Nanobody design against a Deinococcus sigma-70 region 2 protein

The target is an RNA polymerase sigma-70 region 2 domain-containing protein from Deinococcus.

Target sequence: MSIVSHVELGADAPLDVHAALLHDMVASKGSDMTACIQTFHRLLFALAARYPFPDPEEAVYLALSDIRHCCPGWTSSRLPAKVWVLAVAKRRFDQVARVNPSDERC

Starting nanobody, numbered sequentially: EVQLVESGGGLVQPGGSLRLSCAASGGTSSILLVGWFRQAPGKEREFVAAIIDIVGFRAYADSVKGRFTISADNSKNTAYLQMNSLKPEDTAVYYCAKFDFDGKADWGQGTLVTVSS

The two are predicted to dock like this:
Amino acid sequence: MSIVSHVELGADAPLDVHAALLHDMVASKGSDMTACIQTFHRLLFALAARYPFPDPEEAVYLALSDIRHCCPGWTSSRLPAKVWVLAVAKRRFDQVARVNPSDERC
Amino acid sequence: EVQLVESGGGLVQPGGSLRLSCAASGGTSSILLVGWFRQAPGKEREFVAAIIDIVGFRAYADSVKGRFTISADNSKNTAYLQMNSLKPEDTAVYYCAKFDFDGKADWGQGTLVTVSS
């Protein structure tokens, strides 16, 4: 039985796991919502907790969807991955908190 | 429209300190990401520091960690970059940027920092 050692290079390495995921997502390969959730969920739920969301999980899912969709813009921004992810998530959370979705019905 | 004005640049000896300011005026979003970037002659613009004021998150480029400190005064719509232990390699035009959450950035005109003996 072989043991796969996951390297904790983040403790001593300059490359962080958030940047690695965004690079993979920019290449449009191999990323799915599971990997995105595993990597960013703590950060996004911490931000969402500052909002009066009745369903913070839905808000976090929408932010994760925006991150996946918009990630090509991260490379050109030269922002650190966590900064960029927080900025994208903040935009989505502000939209959700300001807009009452039920009030947009005709 | 948001206008950004940087100030505080100048000539300083190695080991010296400067404090840059980035004052925002005009229309504003409720929550903003503010970043500092720099561009040395013949080089591409590089990230220096950023702050997201709602969560107090601060990030720094490795080359400036421990020497530079970003802060903000939300009541004045102003961000600051305290630069200590300056080195000749820090010589650049420093820009602040305010990132709209629609993916657009507003940039200041820049302030020159020269670190020289």
């Amino acid at each position: 039985m072989s043991i796969v050692s996951h390297v904790e290079l983040g403790a001593d390495a300059p490359l962080d796991v958030h940047a690695a995921l965004l690079h993979d997502m920019v290449a449009s390969k191999g990323s799915d919502m599971t990997a995105c959730i595993q990597t960013f969920h703590r950060l996004l739920f911490a931000l969402a907790a500052r909002y009066p969301f009745p369903d913070p999980e839905e808000a976090v899912y929408l932010a994760l969807s925006d991150i996946r969709h918009c990630c090509p813009g991260w490379t050109s921004s030269r922002l650190p991955a966590k900064v960029w992810v927080l900025a994208v998530a903040k935009r989505r959370f502000d939209q959700v908190a300001r807009v009452n979705p039920s009030d947009e019905r005709c | 429209e948001v206008q950004l004005v940087e100030s505080g640049g100048g000539l300083v000896q190695p080991g010296g300190s400067l404090r840059l300011s980035c004052a925002a005026s005009g229309g504003t979003s409720s929550i903003l990401l503010v970043g500092w970037f720099r561009q040395a002659p013949g080089k591409e613009r590089e990230f220096v520091a950023a702050i997201i004021d709602i969560v107090g998150f601060r990030a720094y480029a490795d080359s400036v960690k421990g020497r530079f400190t970003i802060s903000a005064d939300n009541s004045k719509n102003t961000a600051y970059l305290q630069m200590n232990s300056l080195k000749p390699e820090d010589t650049a035009v420093y820009y602040c940027a305010k990132f709209d959450f629609d993916g657009k950035a507003d940039w200041g005109q820049g302030t020159l920092v020269t670190v020289s003996s």

All structures and binding outcomes here are computed, and none has been checked by experiment.

The first trial makes I52Y and F57L in the binder's CDR2. Ile52 rests on the target's Leu86, and Phe57 covers its Lys82, Val83 and Leu86. The short version: likely worse binding. No reliable pose emerges. The larger side chain at 52 may crowd this patch, or leucine may cover it less well than a ring.

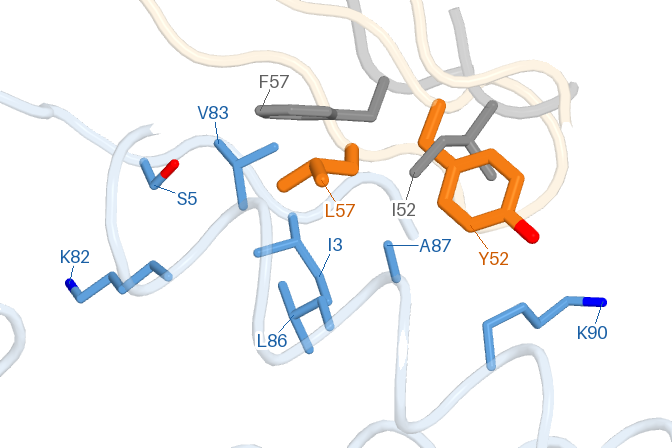
I52Y and F57L near target Lys82, Val83 and Leu86, with old side chains gray, new ones orange and target residues blue. In every panel, a dashed line is a polar contact in that particular model; a bond that most other predictions lack is treated as absent in the text.

Trial 2 combines V55I and F57Y in CDR2 with A105D in CDR3. Val55 touches the target's Leu47 and Arg50, Phe57 sits as before, and Ala105 has no lasting contact. Here predicted binding gets better, and this becomes the incumbent. Ile55 and Tyr57 keep the old partners, while Asp105 stays free. The pose shifts, and the backbones of binder Ile55 and Asp100 gain hydrogen bonds to target Arg50 and Arg91, respectively. The fit may be snugger, though no single change can be credited.

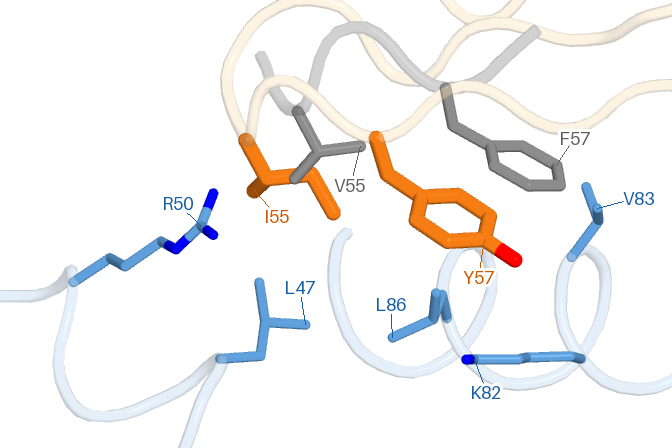
V55I and F57Y beside target Leu47, Arg50, Lys82, Val83 and Leu86.

Trial 3 tries F99P and F101R in CDR3. Phe99 lies against the target's Ser77 and Leu79. Phe101 meets its Leu79, Trp84, Ala87 and Val88, and bonds through the backbone to Arg91. Carrying these, the binder is predicted to interact far more weakly than the incumbent, and has no dependable pose. Proline may distort the loop, and arginine brings positive charge near target Arg91.

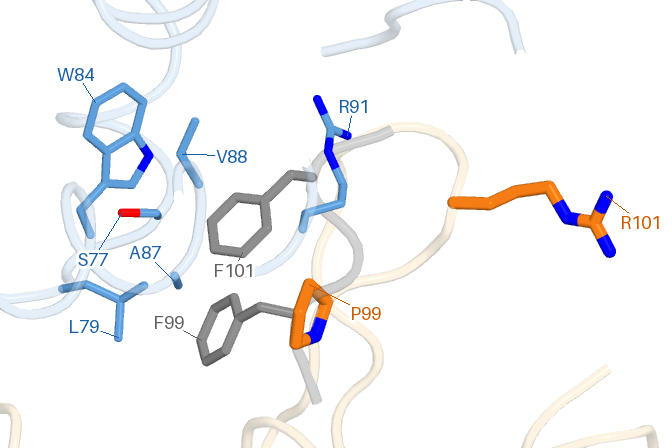
F99P and F101R overlaid on the earlier pose, near target Leu79, Trp84 and Arg91.

Trial 4 brings I31D in CDR1, A59V in CDR2 and F101N. Ile31 has no steady partner, Ala59 grazes the target's Val83, and Phe101 occupies its largely nonpolar patch. In short, binding is likely worse. The model cannot place the binder with confidence, so the cause is unclear, though asparagine may be too polar for that patch.

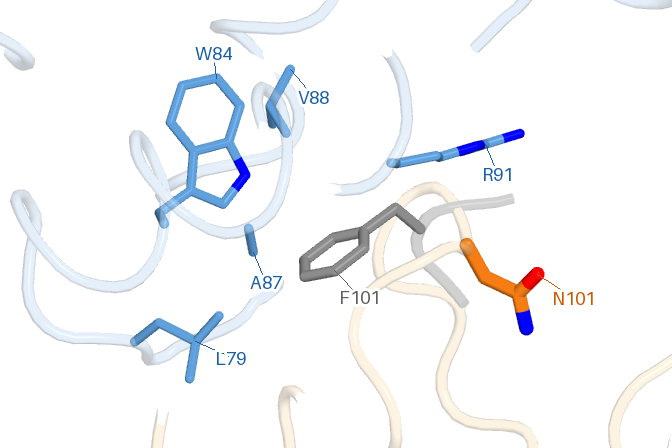
F101N among target Leu79, Trp84, Ala87, Val88 and Arg91.

Trial 5 is Y57W alone, replacing the ring over the target's Lys82, Val83 and Leu86. Modelled binding gets much worse, with no trustworthy pose. A site that accepts phenylalanine and tyrosine probably lacks room for tryptophan's double ring.

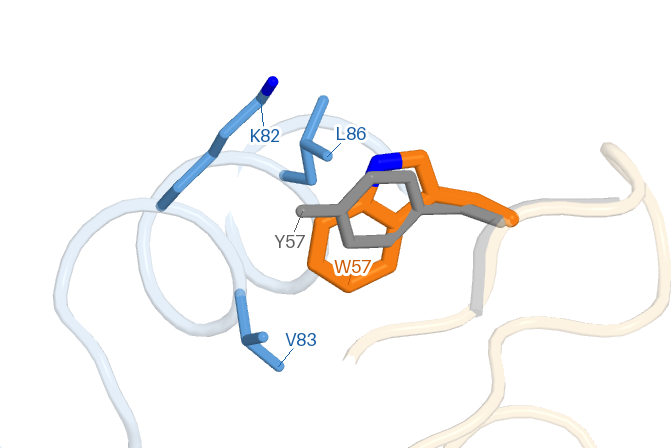
Y57W overlaid on the earlier pose, against target Lys82, Val83 and Leu86.

Trial 6 pairs A50M in CDR2 with F99L. The binder's Ala50 just reaches target Val83, and its Phe99 contacts target Ser77 and Leu79. The predicted interaction is far weaker than the incumbent's, and the pose is uncertain. Methionine may overfill the space beside Val83, but its effect cannot be separated from leucine's.

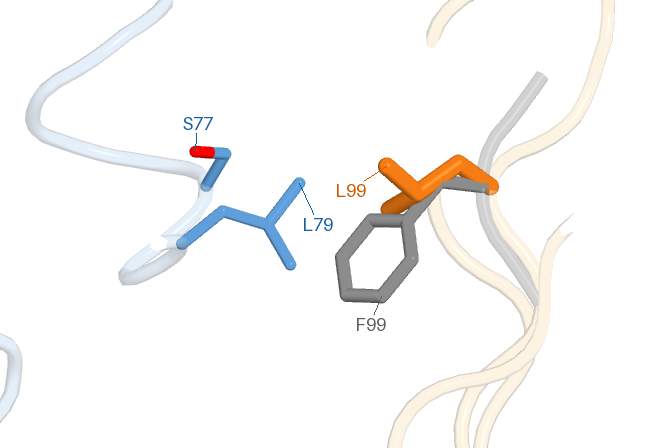
F99L overlaid on the earlier pose, near target Ser77 and Leu79.

Trial 7 makes I31F, Y57E and F101W. Ile31 is still unengaged, Tyr57 covers target Lys82, Val83 and Leu86, and Phe101 lies by target Trp84 and Ala87. The short version: likely much worse binding. No convincing pose is found. Glutamate puts charge on a mostly greasy surface, and the larger residues may add crowding.

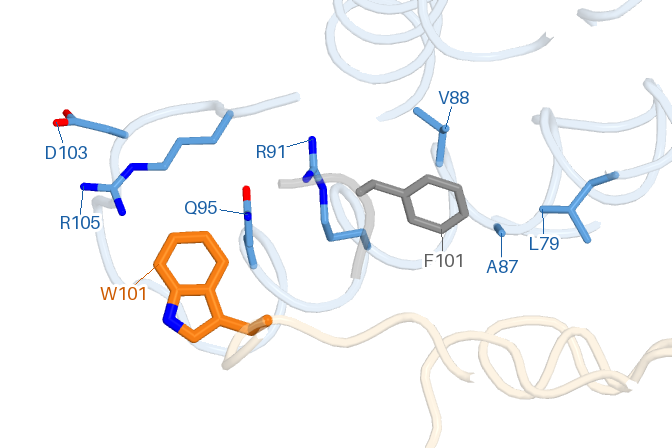
Overlay of F101W on the earlier pose, near target Leu79, Ala87, Val88 and Arg91.

Trial 8 is F101G, removing the ring that contacts the target's Leu79, Trp84, Ala87 and Val88. With this change, predicted binding improves, giving a new incumbent. Gly101 makes a backbone hydrogen bond to target Trp84, and the binder repositions. Its Thr28 and Ser29 now hydrogen-bond to target Arg98 and Asp94, and its Ile31 meets target Tyr51, while some CDR2 packing is lost. Despite its contacts, the ring may have kept the binder from a better pose.

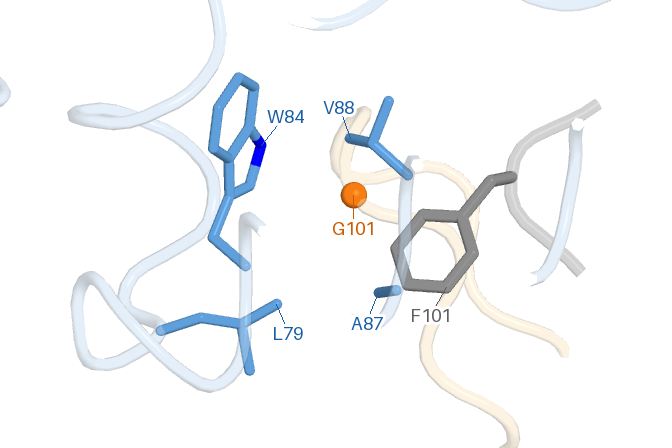
F101G near target Leu79, Trp84, Ala87 and Val88, with the old binder overlaid on the new pose.

Trial 9 tries I54G, I55V and G101S. Ile54 packs against and backbone-bonds to the target's Arg50, Ile55 touches its Leu47 and Arg50, and Gly101 bonds to its Trp84. Carrying these, the binder is expected to bind more weakly than the incumbent. Gly54 only skims Arg50, Val55 keeps just Leu47, and Ser101 brushes target Arg91 and Gln95. The pose moves, and binder Asp100 and Asp102 lose their bonds to Arg91. Both a thinner CDR2 and a side chain at 101 could contribute.

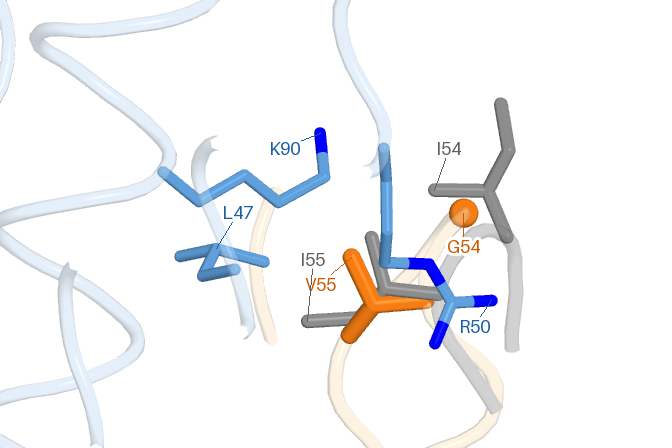
I54G and I55V near target Leu47, Arg50 and Lys90, with the old binder overlaid on the new pose.

Trial 10 makes R58Y in CDR2 and D100L. Arg58 has no steady partner, and Asp100 bonds to the target's Arg91 through its backbone. In brief, likely no change in binding. Tyr58 stays free and Leu100 keeps the bond, which presumably needs no particular side chain.

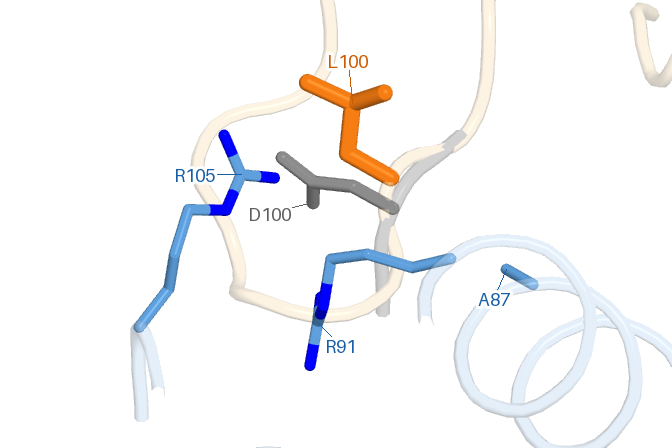
D100L near target Ala87, Arg91 and Arg105.

Trial 11 is G103N, at a CDR3 position with no regular target contact. Predicted binding stays about where it was. Asn103 hydrogen-bonds to target Ser76, but binder Gly101 loses its bond to target Trp84, and the two may cancel.

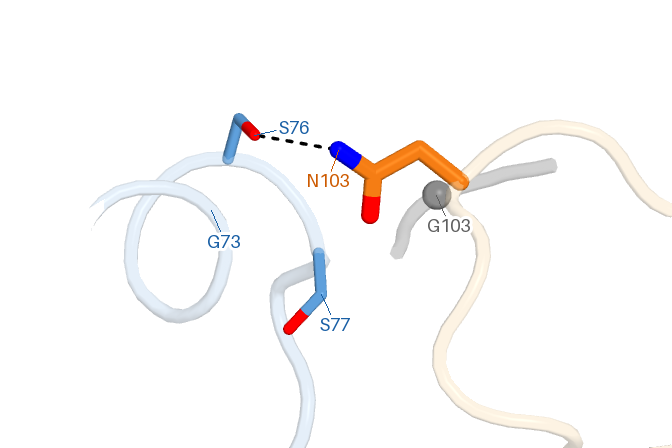
G103N near target Gly73, Ser76 and Ser77.

Trial 12 combines I52M and D102G. Ile52 touches the target's Leu86, and Asp102, in CDR3, forms a salt bridge with its Arg91. The modelled interaction is stronger than the incumbent's, so both changes are kept. Met52 spans target Leu47, Leu86 and Lys90, and binder Ile55 also reaches Leu86. Gly102 only grazes Arg91, and binder Asp100 loses its bond there. Broader packing by the flexible methionine may outweigh the lost polar contacts, although neither change is tested alone.

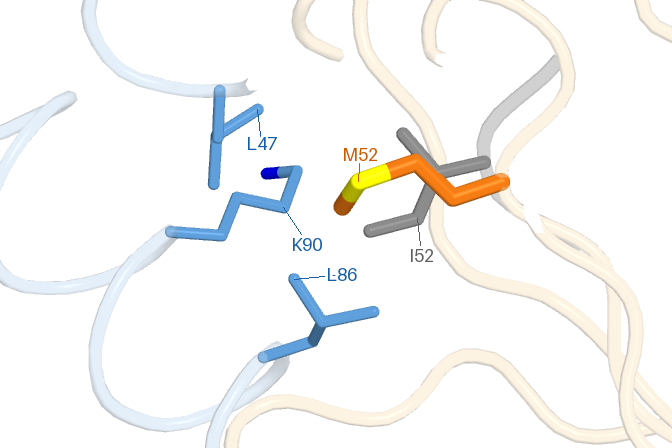
I52M among target Leu47, Leu86 and Lys90.

Trial 13 is R58T, replacing an arginine that makes no lasting target contact. The short version: binding is likely unchanged. Threonine, like tyrosine earlier, finds no partner, suggesting that this position matters little to the interface.

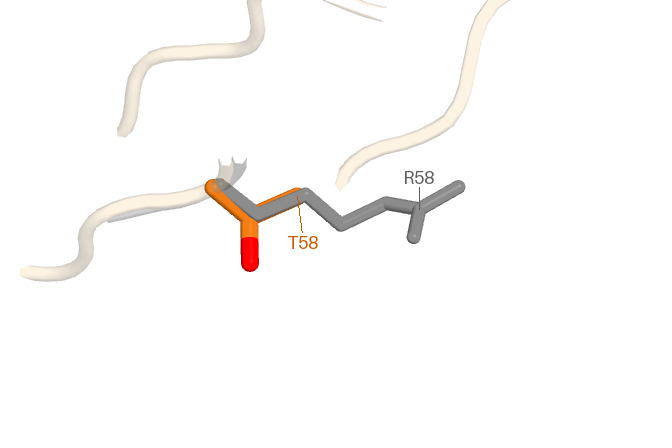
R58T, with no target residue close enough to draw.

Trial 14 pairs L33D in CDR1 with G103N. Leu33 rests on the target's Leu86 and Ala87, while Gly103 is free. Here computed binding gets far worse. In a shifted pose, Asp33 lies against target Lys90, Asn103 makes only glancing contacts, and binder Ile31 loses its hold on target Tyr51 and Lys90. Since G103N alone was neutral earlier, the probable cause is putting a charge where leucine covered nonpolar surface.

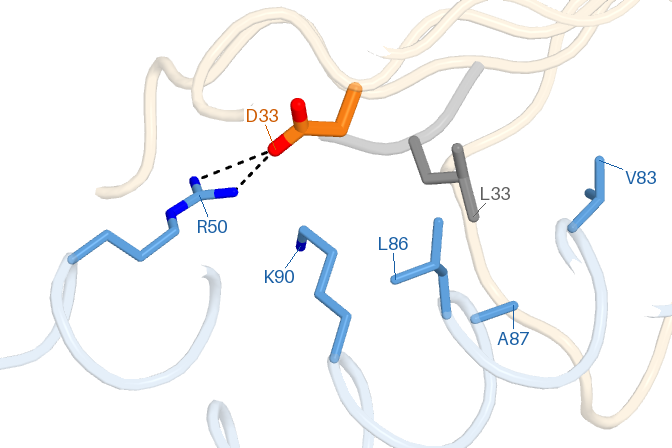
L33D near target Leu86, Ala87 and Lys90.

Trial 15 makes I55F and D100T. Ile55 contacts the target's Ala46, Leu47 and Leu86, and Asp100 skims its Ala87 and Arg91. The predicted interaction roughly matches the incumbent's. Phe55 extends to target Leu9 and Leu43, and Thr100 remains marginal. Binder Met52 loses target Leu86, so the ring may trade packing more than add it.

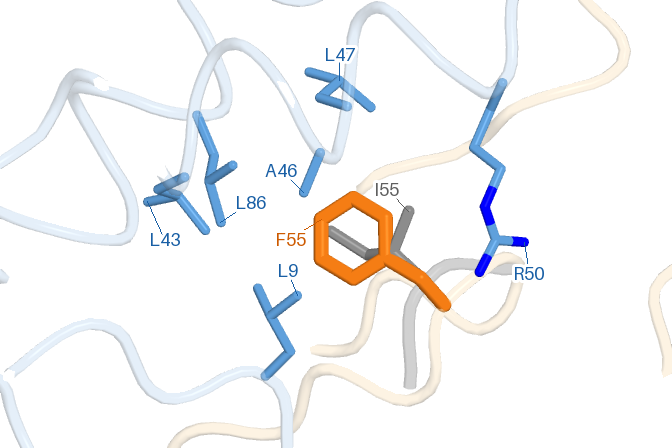
I55F among target Leu9, Leu43, Leu47 and Leu86.

Trial 16 tests G103N alone on the present incumbent, where Gly103 still has no partner. In short, likely no change in binding. Asn103 forms no steady contact either, which probably explains the result.

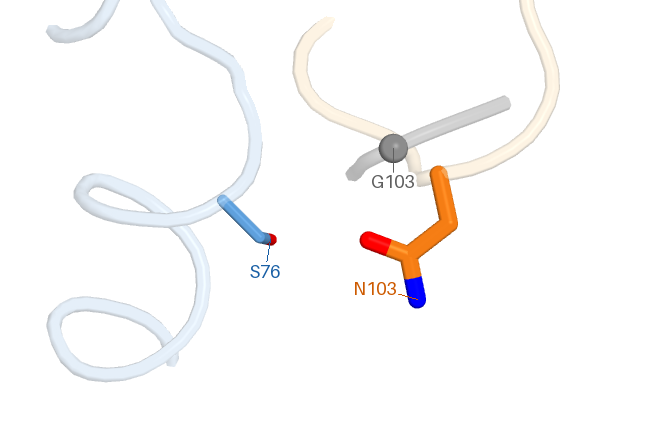
G103N near target Ser76, with the old binder overlaid on the new pose.

Trial 17 combines F99I and D100N. Phe99 sits on the target's Leu79 and Val83, and Asp100 lightly touches its Ala87 and Arg91. Predicted binding gets better, and both changes are kept. Ile99 retains only Leu79, Asn100 stays peripheral, and the binder's framework residues Phe37 and Phe47 lose target Arg78 and Leu79, respectively. The contacts do not explain the gain.

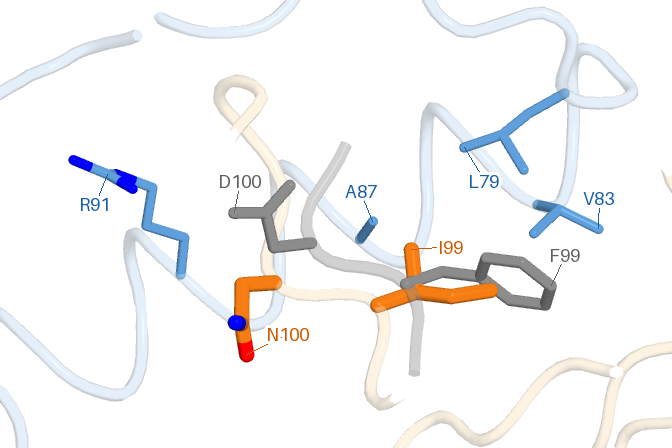
F99I and D100N near target Leu79, Val83, Ala87 and Arg91.

The best design carries I52M, V55I, F57Y, F99I, D100N, F101G, D102G and A105D. It has a confidently modelled interface and is predicted to bind far better than the start.

Final sequence: EVQLVESGGGLVQPGGSLRLSCAASGGTSSILLVGWFRQAPGKEREFVAAIMDIIGYRAYADSVKGRFTISADNSKNTAYLQMNSLKPEDTAVYYCAKINGGGKDDWGQGTLVTVSS

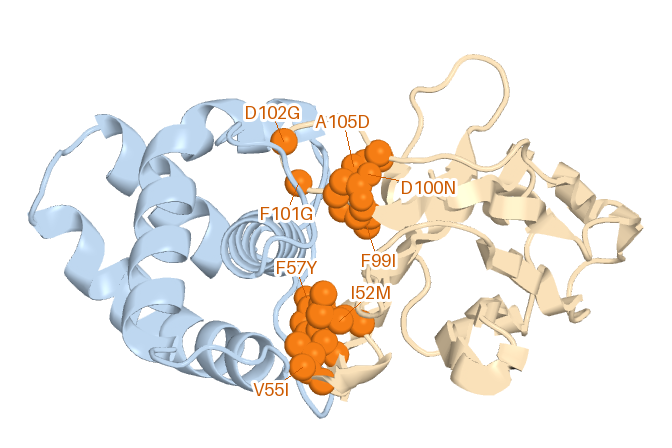
The final complex, with the target pale blue, the binder pale orange and changed side chains as orange spheres.

The predictions favor nonpolar cover for the target's Leu47, Val83, Leu86 and Ala87. On the binder, that means leucine at 33, a small residue at 50, methionine at 52, isoleucine or phenylalanine at 55, and a single aromatic ring at 57. Binder Ile31 and Ile54 add packing and backbone hydrogen bonds at target Lys90 and Arg50, respectively. The target's loop from Arg78 to Pro80 is held by binder Phe37, Phe47 and Ile99, with a salt bridge from Glu44 to Arg78.

In CDR3 the predictions favor glycine at 101, whose backbone ends up bonded to target Arg91, while binder positions 58, 100 and 103 tolerate varied side chains. They argue against tryptophan at 57 and, less directly because other changes came along, against acidic residues at 33 or 57 and bulk at 50.